# Designing a minibinder against a Chitinivorax methyltransferase

A phenylalanine near the end of the target chain is the landmark of this site, its aromatic ring lying against two helices of a 69-residue minibinder. The target is methylated-DNA-[protein]-cysteine S-methyltransferase from Chitinivorax.

Target sequence: MSDTIYQAILRLDGACVGVKTANDKLIGLDFLAMDMQQDCTNRLAEQVCQQLLRYSADPCFRFDVPMLLRGTPFQLRVWAELQCILPGQLLTYAALAGRVGSVARAVGQACGANPIPIIVPCHRVVSQSGLGGFNHEEDGEMLNIKQWLIGHEGRAVFSG

Starting binder: SFEEIKDILRKLKEEFFKTKDDKIYKILKSISEIIIENIDEMSKEEKEKAFDLYIYAMIILQEIEEVMQ

Structure prediction before any mutation:
Amino acid sequence: MSDTIYQAILRLDGACVGVKTANDKLIGLDFLAMDMQQDCTNRLAEQVCQQLLRYSADPCFRFDVPMLLRGTPFQLRVWAELQCILPGQLLTYAALAGRVGSVARAVGQACGANPIPIIVPCHRVVSQSGLGGFNHEEDGEMLNIKQWLIGHEGRAVFSG
Amino acid sequence: SFEEIKDILRKLKEEFFKTKDDKIYKILKSISEIIIENIDEMSKEEKEKAFDLYIYAMIILQEIEEVMQ
């Protein structure tokens, strides 16, 4: 049914992703448990899907889609700083907190609230001991998705 | 073992901050590359431990790069 909240559902190699658009802006990406694909219902959703496929082929691909991020001023500062982390780079929550003048727990909460993962790259923020504190709770599927994203980008860093 | 590799990474970090020898940085990068290039061939249990090592190594590299600036 084309009456889902998504304007596209795309299967990537590591995840199934629902694309949410409104008023010609990307407003969200959701990781879905369903193994389903839905055709794009508008041009922006098509552009987002094409760019996600380009990212699957090349993790250094630079996303260029209009986004609308809504959140507190603190969340917006954190999400802007996430966009400065390059593919294959990783930061700890403490290091990111230092960049925004905060503490690791607050930054972790803001990362967990990121409405547009992959493109706003919260997967590039990790604990010092591993994948750890992602969304305060880490289930197996979210762990697998984060591992896939990090590995995809990591292999590209060393292949050149 | 993974614990042995983790201990090696910790010792390399300590030695870098003592000596500032950029050969140690290059060794850490090589270890990171070996882990990530071989991770798809590992079992699920091995992958989880290997990702933890990869992340640890990459965080050490970041700390070193901040000093090298």

Helix 2 of the binder runs past that ring, target Phe158, and forms a salt bridge with target Arg155. Helix 3 also meets Phe158 and covers a largely nonpolar surface that includes target Leu90, Val126, Leu131 and Ile150.

All structures and outcomes here are computed predictions, and none has been checked by experiment. Each variant is compared with the baseline, the best design up to that point.

## Variant 1

Does Glu63Gln confer improved recognition of the target?

Result: No, predicted recognition is about the same, and the starting design remains the baseline. Binder position 63, on helix 3, only grazes target Gln128 as either glutamate or glutamine. The charge appears to matter little at this edge of the interface.

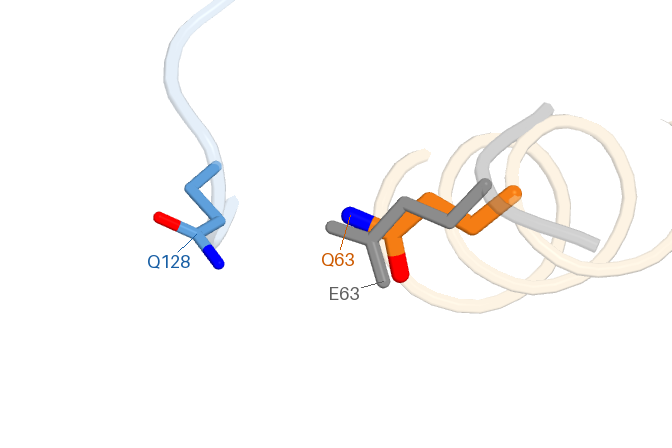
Glu63Gln beside target Gln128, with the old side chain in gray, the new one in orange and the target in blue. Each close-up shows one of several predicted models, with close polar atoms joined by dashes; the text counts only contacts that most of the models share.

## Variant 2

Is Lys29Arg favorable or unfavorable for binding?

Result: Favorable in the prediction, and Arg29 joins the baseline. The lysine on helix 2 rests against target Phe158. Arginine keeps that contact and adds a hydrogen bond to the backbone of target Val157. Its flat guanidinium group can lie against a ring while donating hydrogen bonds, which probably explains the gain.

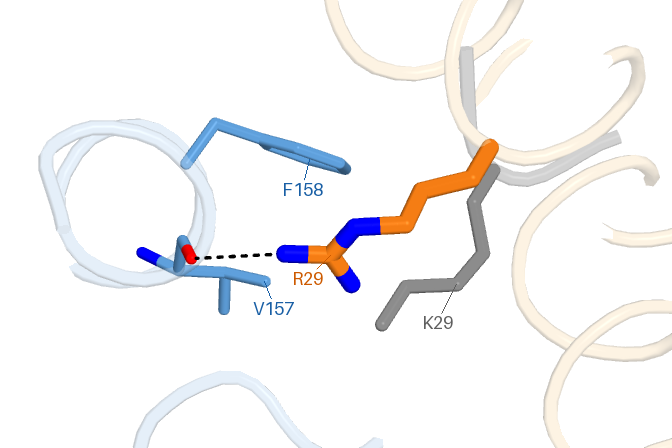
Lys29Arg with target Val157 and Phe158.

## Variant 3

True or false: Glu33Asp/Ile39Thr makes the design a weaker binder.

Result: True, it is predicted to be far weaker, and neither substitution is kept. Binder residue 33 still touches target Phe158, and residue 39 still skims target Arg155. However, binder Arg29, Ser32 and Ile36 lose their packing against Phe158. Binder Glu37 picks up the ring and Met58 meets target Leu90, apparently without compensating. This variant alone cannot divide the blame.

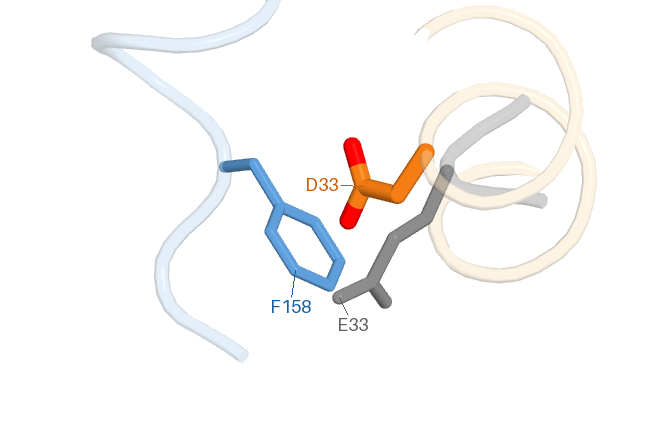
Glu33Asp next to target Phe158.

## Variant 4

What is the expected effect of Glu33Lys on binding?

Result: Essentially none is expected, so Glu33 stays. Lysine lies against target Phe158 as glutamate does. Since the charge can be reversed, the contact probably depends on the methylene groups that both side chains offer to the ring.

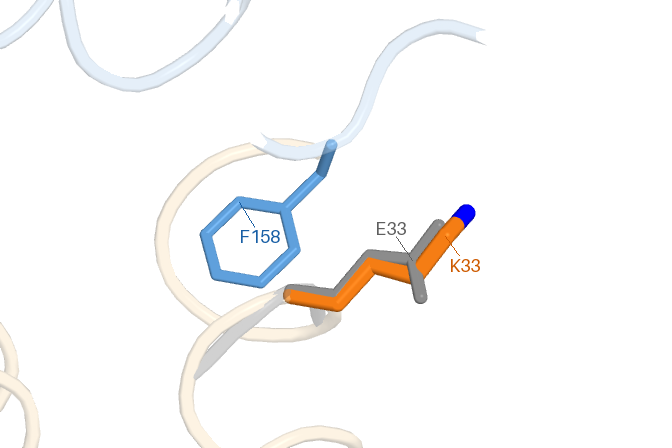
Glu33Lys next to target Phe158.

## Variant 5

Will the target be bound less tightly after Asp40Met/Gln62Asn?

Result: Yes, less tightly according to the prediction, and the pair is dropped. On helix 2, Met40 replaces the salt bridge to target Arg155 with simple packing. On helix 3, the shorter Asn62 keeps a hydrogen bond to the backbone of target Leu90 but no longer rests on target Gln89. Binder Met58 gains contact with Leu90. The missing charge pair is a plausible cause, though either substitution could contribute.

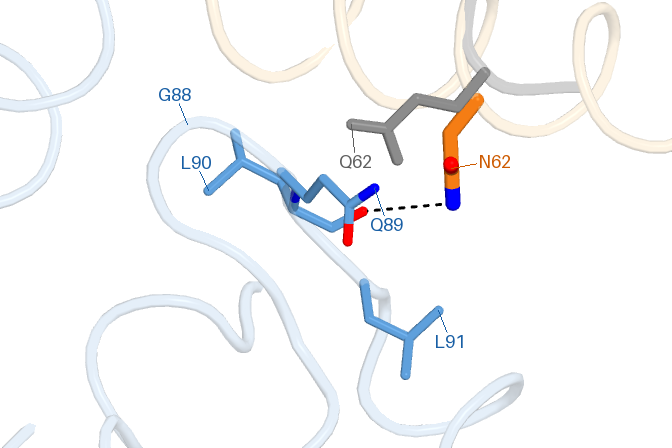
Gln62Asn with target Gly88, Gln89, Leu90 and Leu91.

## Variant 6

Does Arg29Asn/Phe51Ile improve recognition of the target?

Result: No, modeled recognition worsens, and the baseline stands. The short Asn29 loses the hydrogen bond to target Val157 and hardly reaches Phe158. On helix 3, Ile51 retains target Gln147 and Ile150 while trading Gly151 for Leu131. The loss at binder position 29 looks the likelier cause, but the two effects are not separated.

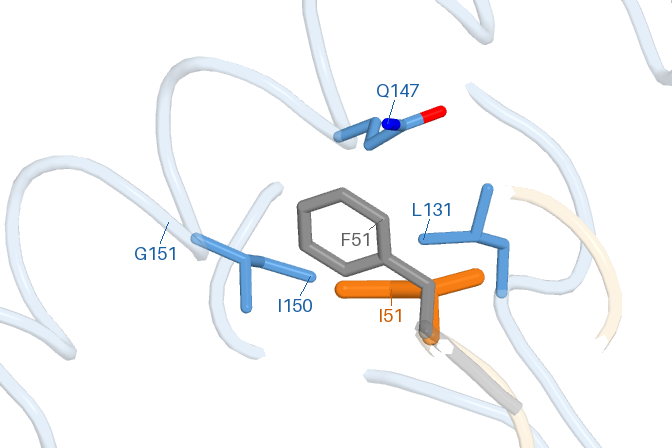
Phe51Ile among target Leu131, Gln147, Ile150 and Gly151.

## Variant 7

Is Arg29Val favorable or unfavorable for binding?

Result: Strongly unfavorable in the prediction, so Arg29 stays. Valine has no side-chain donor for the backbone of target Val157 and only brushes Phe158. A new contact between binder Ile59 and target Val126 does not make up the difference. Position 29 seems to need both reach and a hydrogen-bonding tip.

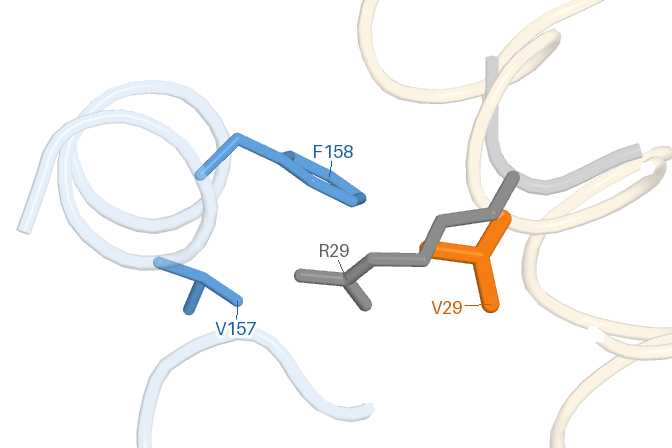
Arg29Val with target Val157 and Phe158.

## Variant 8

True or false: Tyr54His weakens the binder's hold on the target.

Result: True, the computed hold is much weaker, and Tyr54 is retained. From helix 3, the tyrosine spans target Ile150 and Phe158. Histidine leaves Ile150 and makes only glancing contact with Phe158, which binder Ser32 also stops pressing against. The smaller, more polar ring probably underfills this nonpolar space.

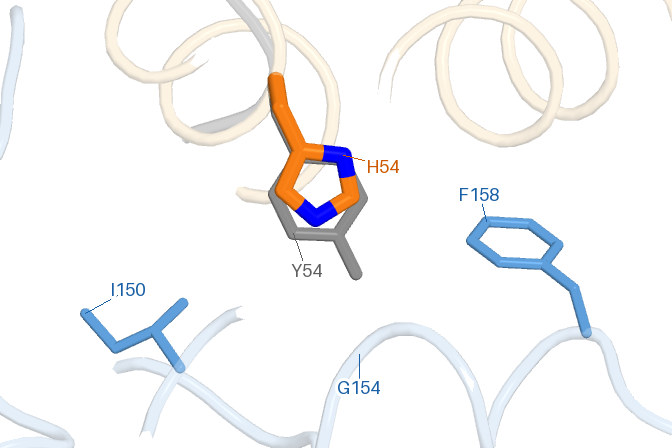
Tyr54His with target Ile150, Gly154 and Phe158.

## Variant 9

In short, what should Ile55His do to binding?

Result: It is expected to diminish binding greatly, and it is not adopted. Ile55, on helix 3, nestles among target Leu90, Val126, Gly130 and Leu131. Histidine hydrogen-bonds to the backbone of target Ser127 and Gly130 but gives up both leucines, and binder Phe51 loses target Ile150. The new polar bonds apparently cannot repay the lost hydrophobic packing.

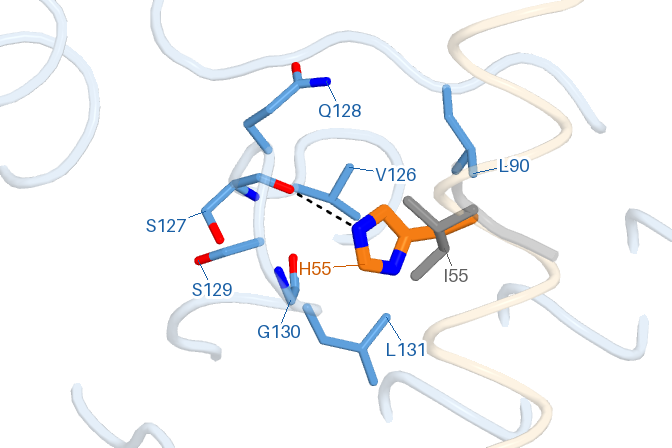
Ile55His with target Leu90 and the loop from Val126 to Leu131.

## Variant 10

Will the target be held less tightly after Asp52Glu/Tyr54His?

Result: Yes, far less tightly in the model, and both are discarded. Binder Asp52 sits against target Gly130, whereas the longer glutamate finds no stable partner. His54 merely skims target Ile150, Gly154 and Phe158. Tyr54His causes a large loss by itself, so the cost of Asp52Glu remains uncertain.

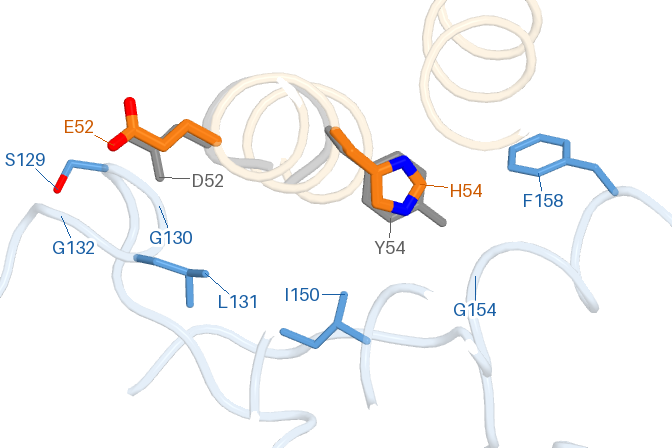
Asp52Glu/Tyr54His with target Ser129 to Gly132, Ile150, Gly154 and Phe158.

## Variant 11

Does Glu33Leu confer better recognition of the target?

Result: No, predicted recognition worsens, and Glu33 remains. Leucine still lies against target Phe158, and binder Met58 and Gln62 even gain packing with target Leu90. The contacts do not explain the decline.

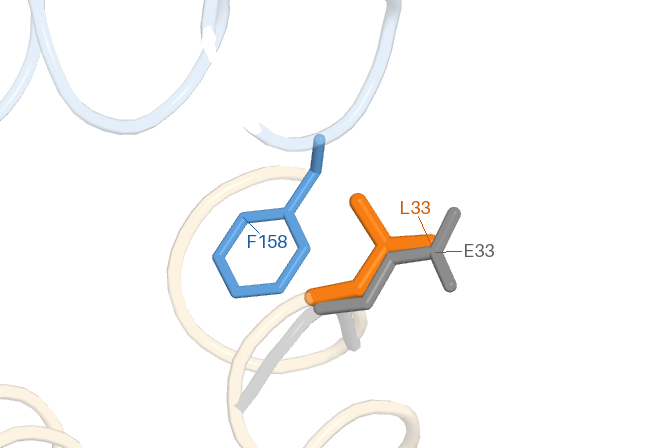
Glu33Leu next to target Phe158.

## Variant 12

Is Ile55Phe favorable or unfavorable for binding?

Result: Highly unfavorable as modeled, so Ile55 stays. Phenylalanine keeps target Leu90, Val126, Gly130 and Leu131 and also reaches Ile150, so lost contacts are not the explanation. One possibility, consistent with Ile55His, is that a flat ring fits this spot less well than a compact, branched side chain.

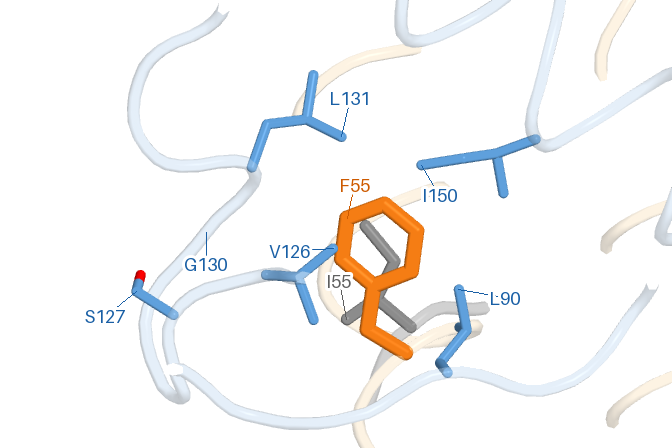
Ile55Phe among target Leu90, Val126, Ser127, Gly130, Leu131 and Ile150.

## Variant 13

True or false: Arg29Lys/Ile55Phe gives a weaker binder.

Result: True, it is predicted to be far weaker, and the baseline is unchanged. Lys29 lacks the bond to target Val157 and here scarcely meets Phe158. Phe55 touches target Val126 and Gly130 but loses Leu90 and Leu131. Each residue has already fared worse than its baseline counterpart in a single comparison, so both probably contribute.

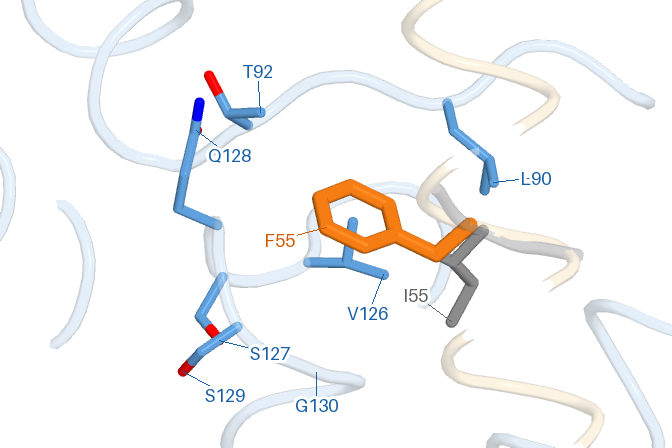
Ile55Phe with target Leu90, Thr92 and Val126 to Gly130.

## Variant 14

What effect on binding is expected from Glu37Arg/Tyr54His?

Result: Binding is expected to fall sharply, and neither is carried forward. On helix 2, Arg37 turns a faint contact with target Phe158 into a hydrogen bond to its backbone. His54, however, loses target Ile150 and only brushes Gly154 and Phe158, while binder Ser32 slips off the ring. Any benefit from the arginine seems too small to offset losing the tyrosine.

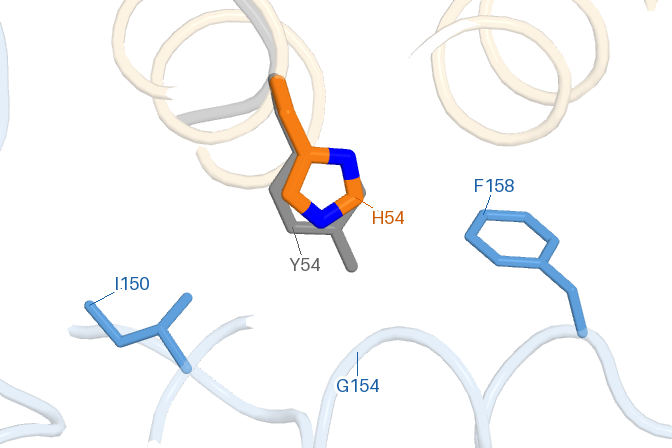
Tyr54His beside target Ile150, Gly154 and Phe158.

## Variant 15

Will the target be bound less tightly after Glu33Asp alone?

Result: Yes, far less tightly by prediction, and Glu33 is kept. Aspartate still touches target Phe158, but binder Arg29, Ser32 and Tyr54 lose their packing there. Binder Glu37, Met58 and Ile59 gain target Phe158, Leu90 and Val126, respectively. Removing one methylene group seems to rearrange the cluster around the ring, and it suffices for a loss like that of variant 3.

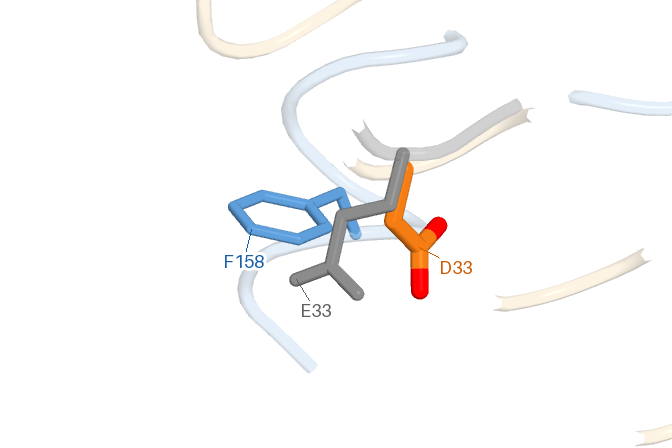
Glu33Asp beside target Phe158.

## Variant 16

Does Tyr54Ala improve recognition of the target?

Result: No, predicted recognition is far worse, and Tyr54 stays. Alanine removes the ring that bridges target Ile150 and Phe158. The complex cannot be modeled reliably, so its new contacts are unknown, but the outcome agrees with the histidine variants in suggesting a need for a large ring here.

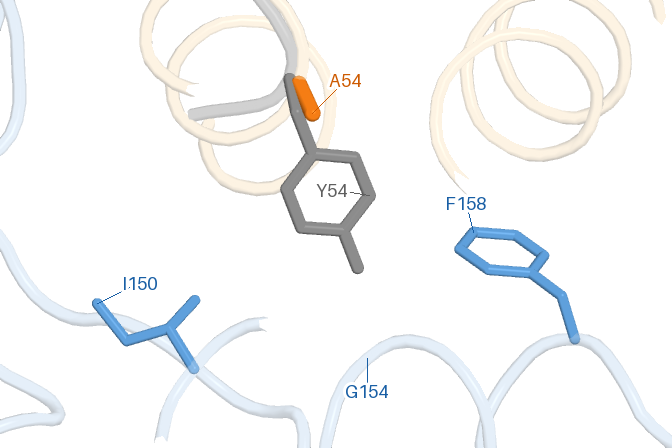
Tyr54Ala with target Ile150, Gly154 and Phe158.

## Variant 17

Is Phe51Met/Ile59Leu favorable or unfavorable for binding?

Result: Favorable in the prediction, and both helix 3 substitutions enter the baseline. Met51 keeps target Gln147 and Ile150 and exchanges Gly151 for Leu131. Leu59 keeps target Leu90 and Thr92 and adds Val126 and Gln128. These reshaped hydrophobic side chains may follow the target loop more closely, although neither can be credited separately.

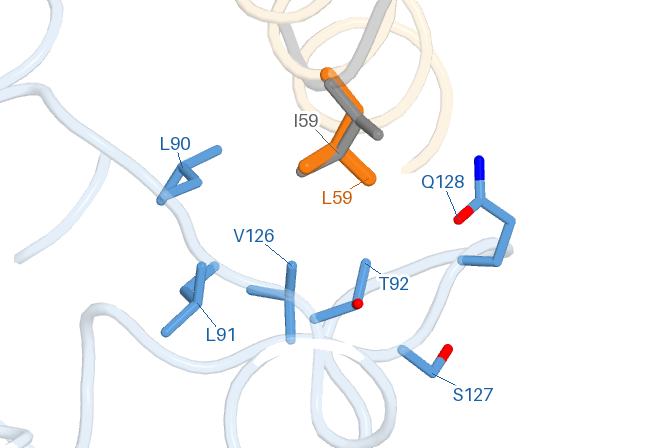
Ile59Leu with target Leu90 to Thr92 and Val126 to Gln128.

## Variant 18

True or false: Glu33Lys/Ile39Val makes the design a weaker binder.

Result: False; predicted binding barely shifts, and the baseline is retained. Lys33 again preserves the contact with target Phe158. Binder position 39 only grazes target Arg155 as either isoleucine or valine, so trimming it probably removes little.

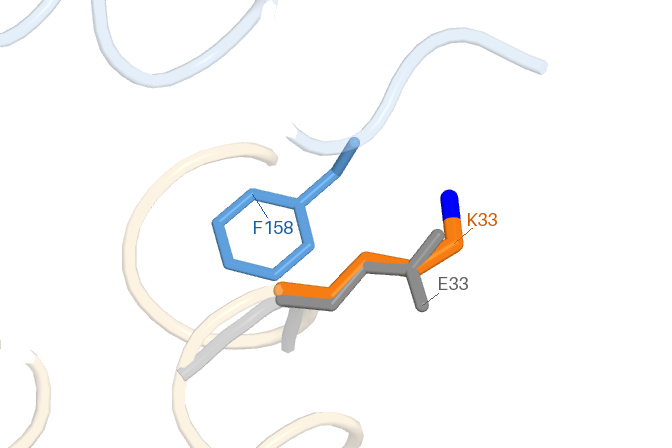
Glu33Lys beside target Phe158.

## Which design comes out best?

Variant 17 does. It carries Lys29Arg/Phe51Met/Ile59Leu, is predicted to bind far better than the starting design, and has a confidently modeled interface.

Final binder: SFEEIKDILRKLKEEFFKTKDDKIYKILRSISEIIIENIDEMSKEEKEKAMDLYIYAMLILQEIEEVMQ

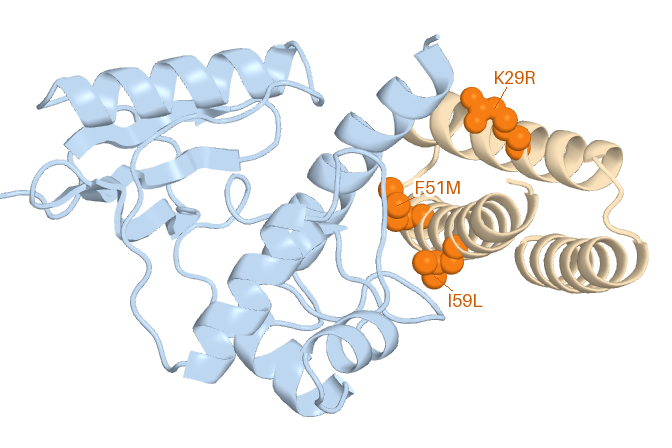
The final complex, with the target in pale blue, the binder in pale orange and the side chains that differ from the start as orange spheres.

## What does this target want from a binder?

The predictions favor a close enclosure of target Phe158 by binder Arg29, Ser32, Glu33, Ile36, Tyr54 and Met58. Arginine is the best residue tried at 29, where it also bonds to the backbone of target Val157. Position 54 favors tyrosine, large enough to span target Ile150 and Phe158. Position 33 accepts glutamate or lysine, suggesting a long, flexible side chain with a tip of either charge.

Along helix 3, they favor nonaromatic hydrophobic side chains against target Leu90, Val126 and Leu131: isoleucine at 55 and, as a pair, methionine at 51 and leucine at 59. The best design also keeps the salt bridge from binder Asp40 to target Arg155 and the hydrogen bond from binder Gln62 to the backbone of target Leu90, though neither is tested alone.

The predictions argue against short side chains at binder position 29, aspartate or leucine at 33, smaller residues at 54 and rings at 55, even when the change brings a new contact or hydrogen bond.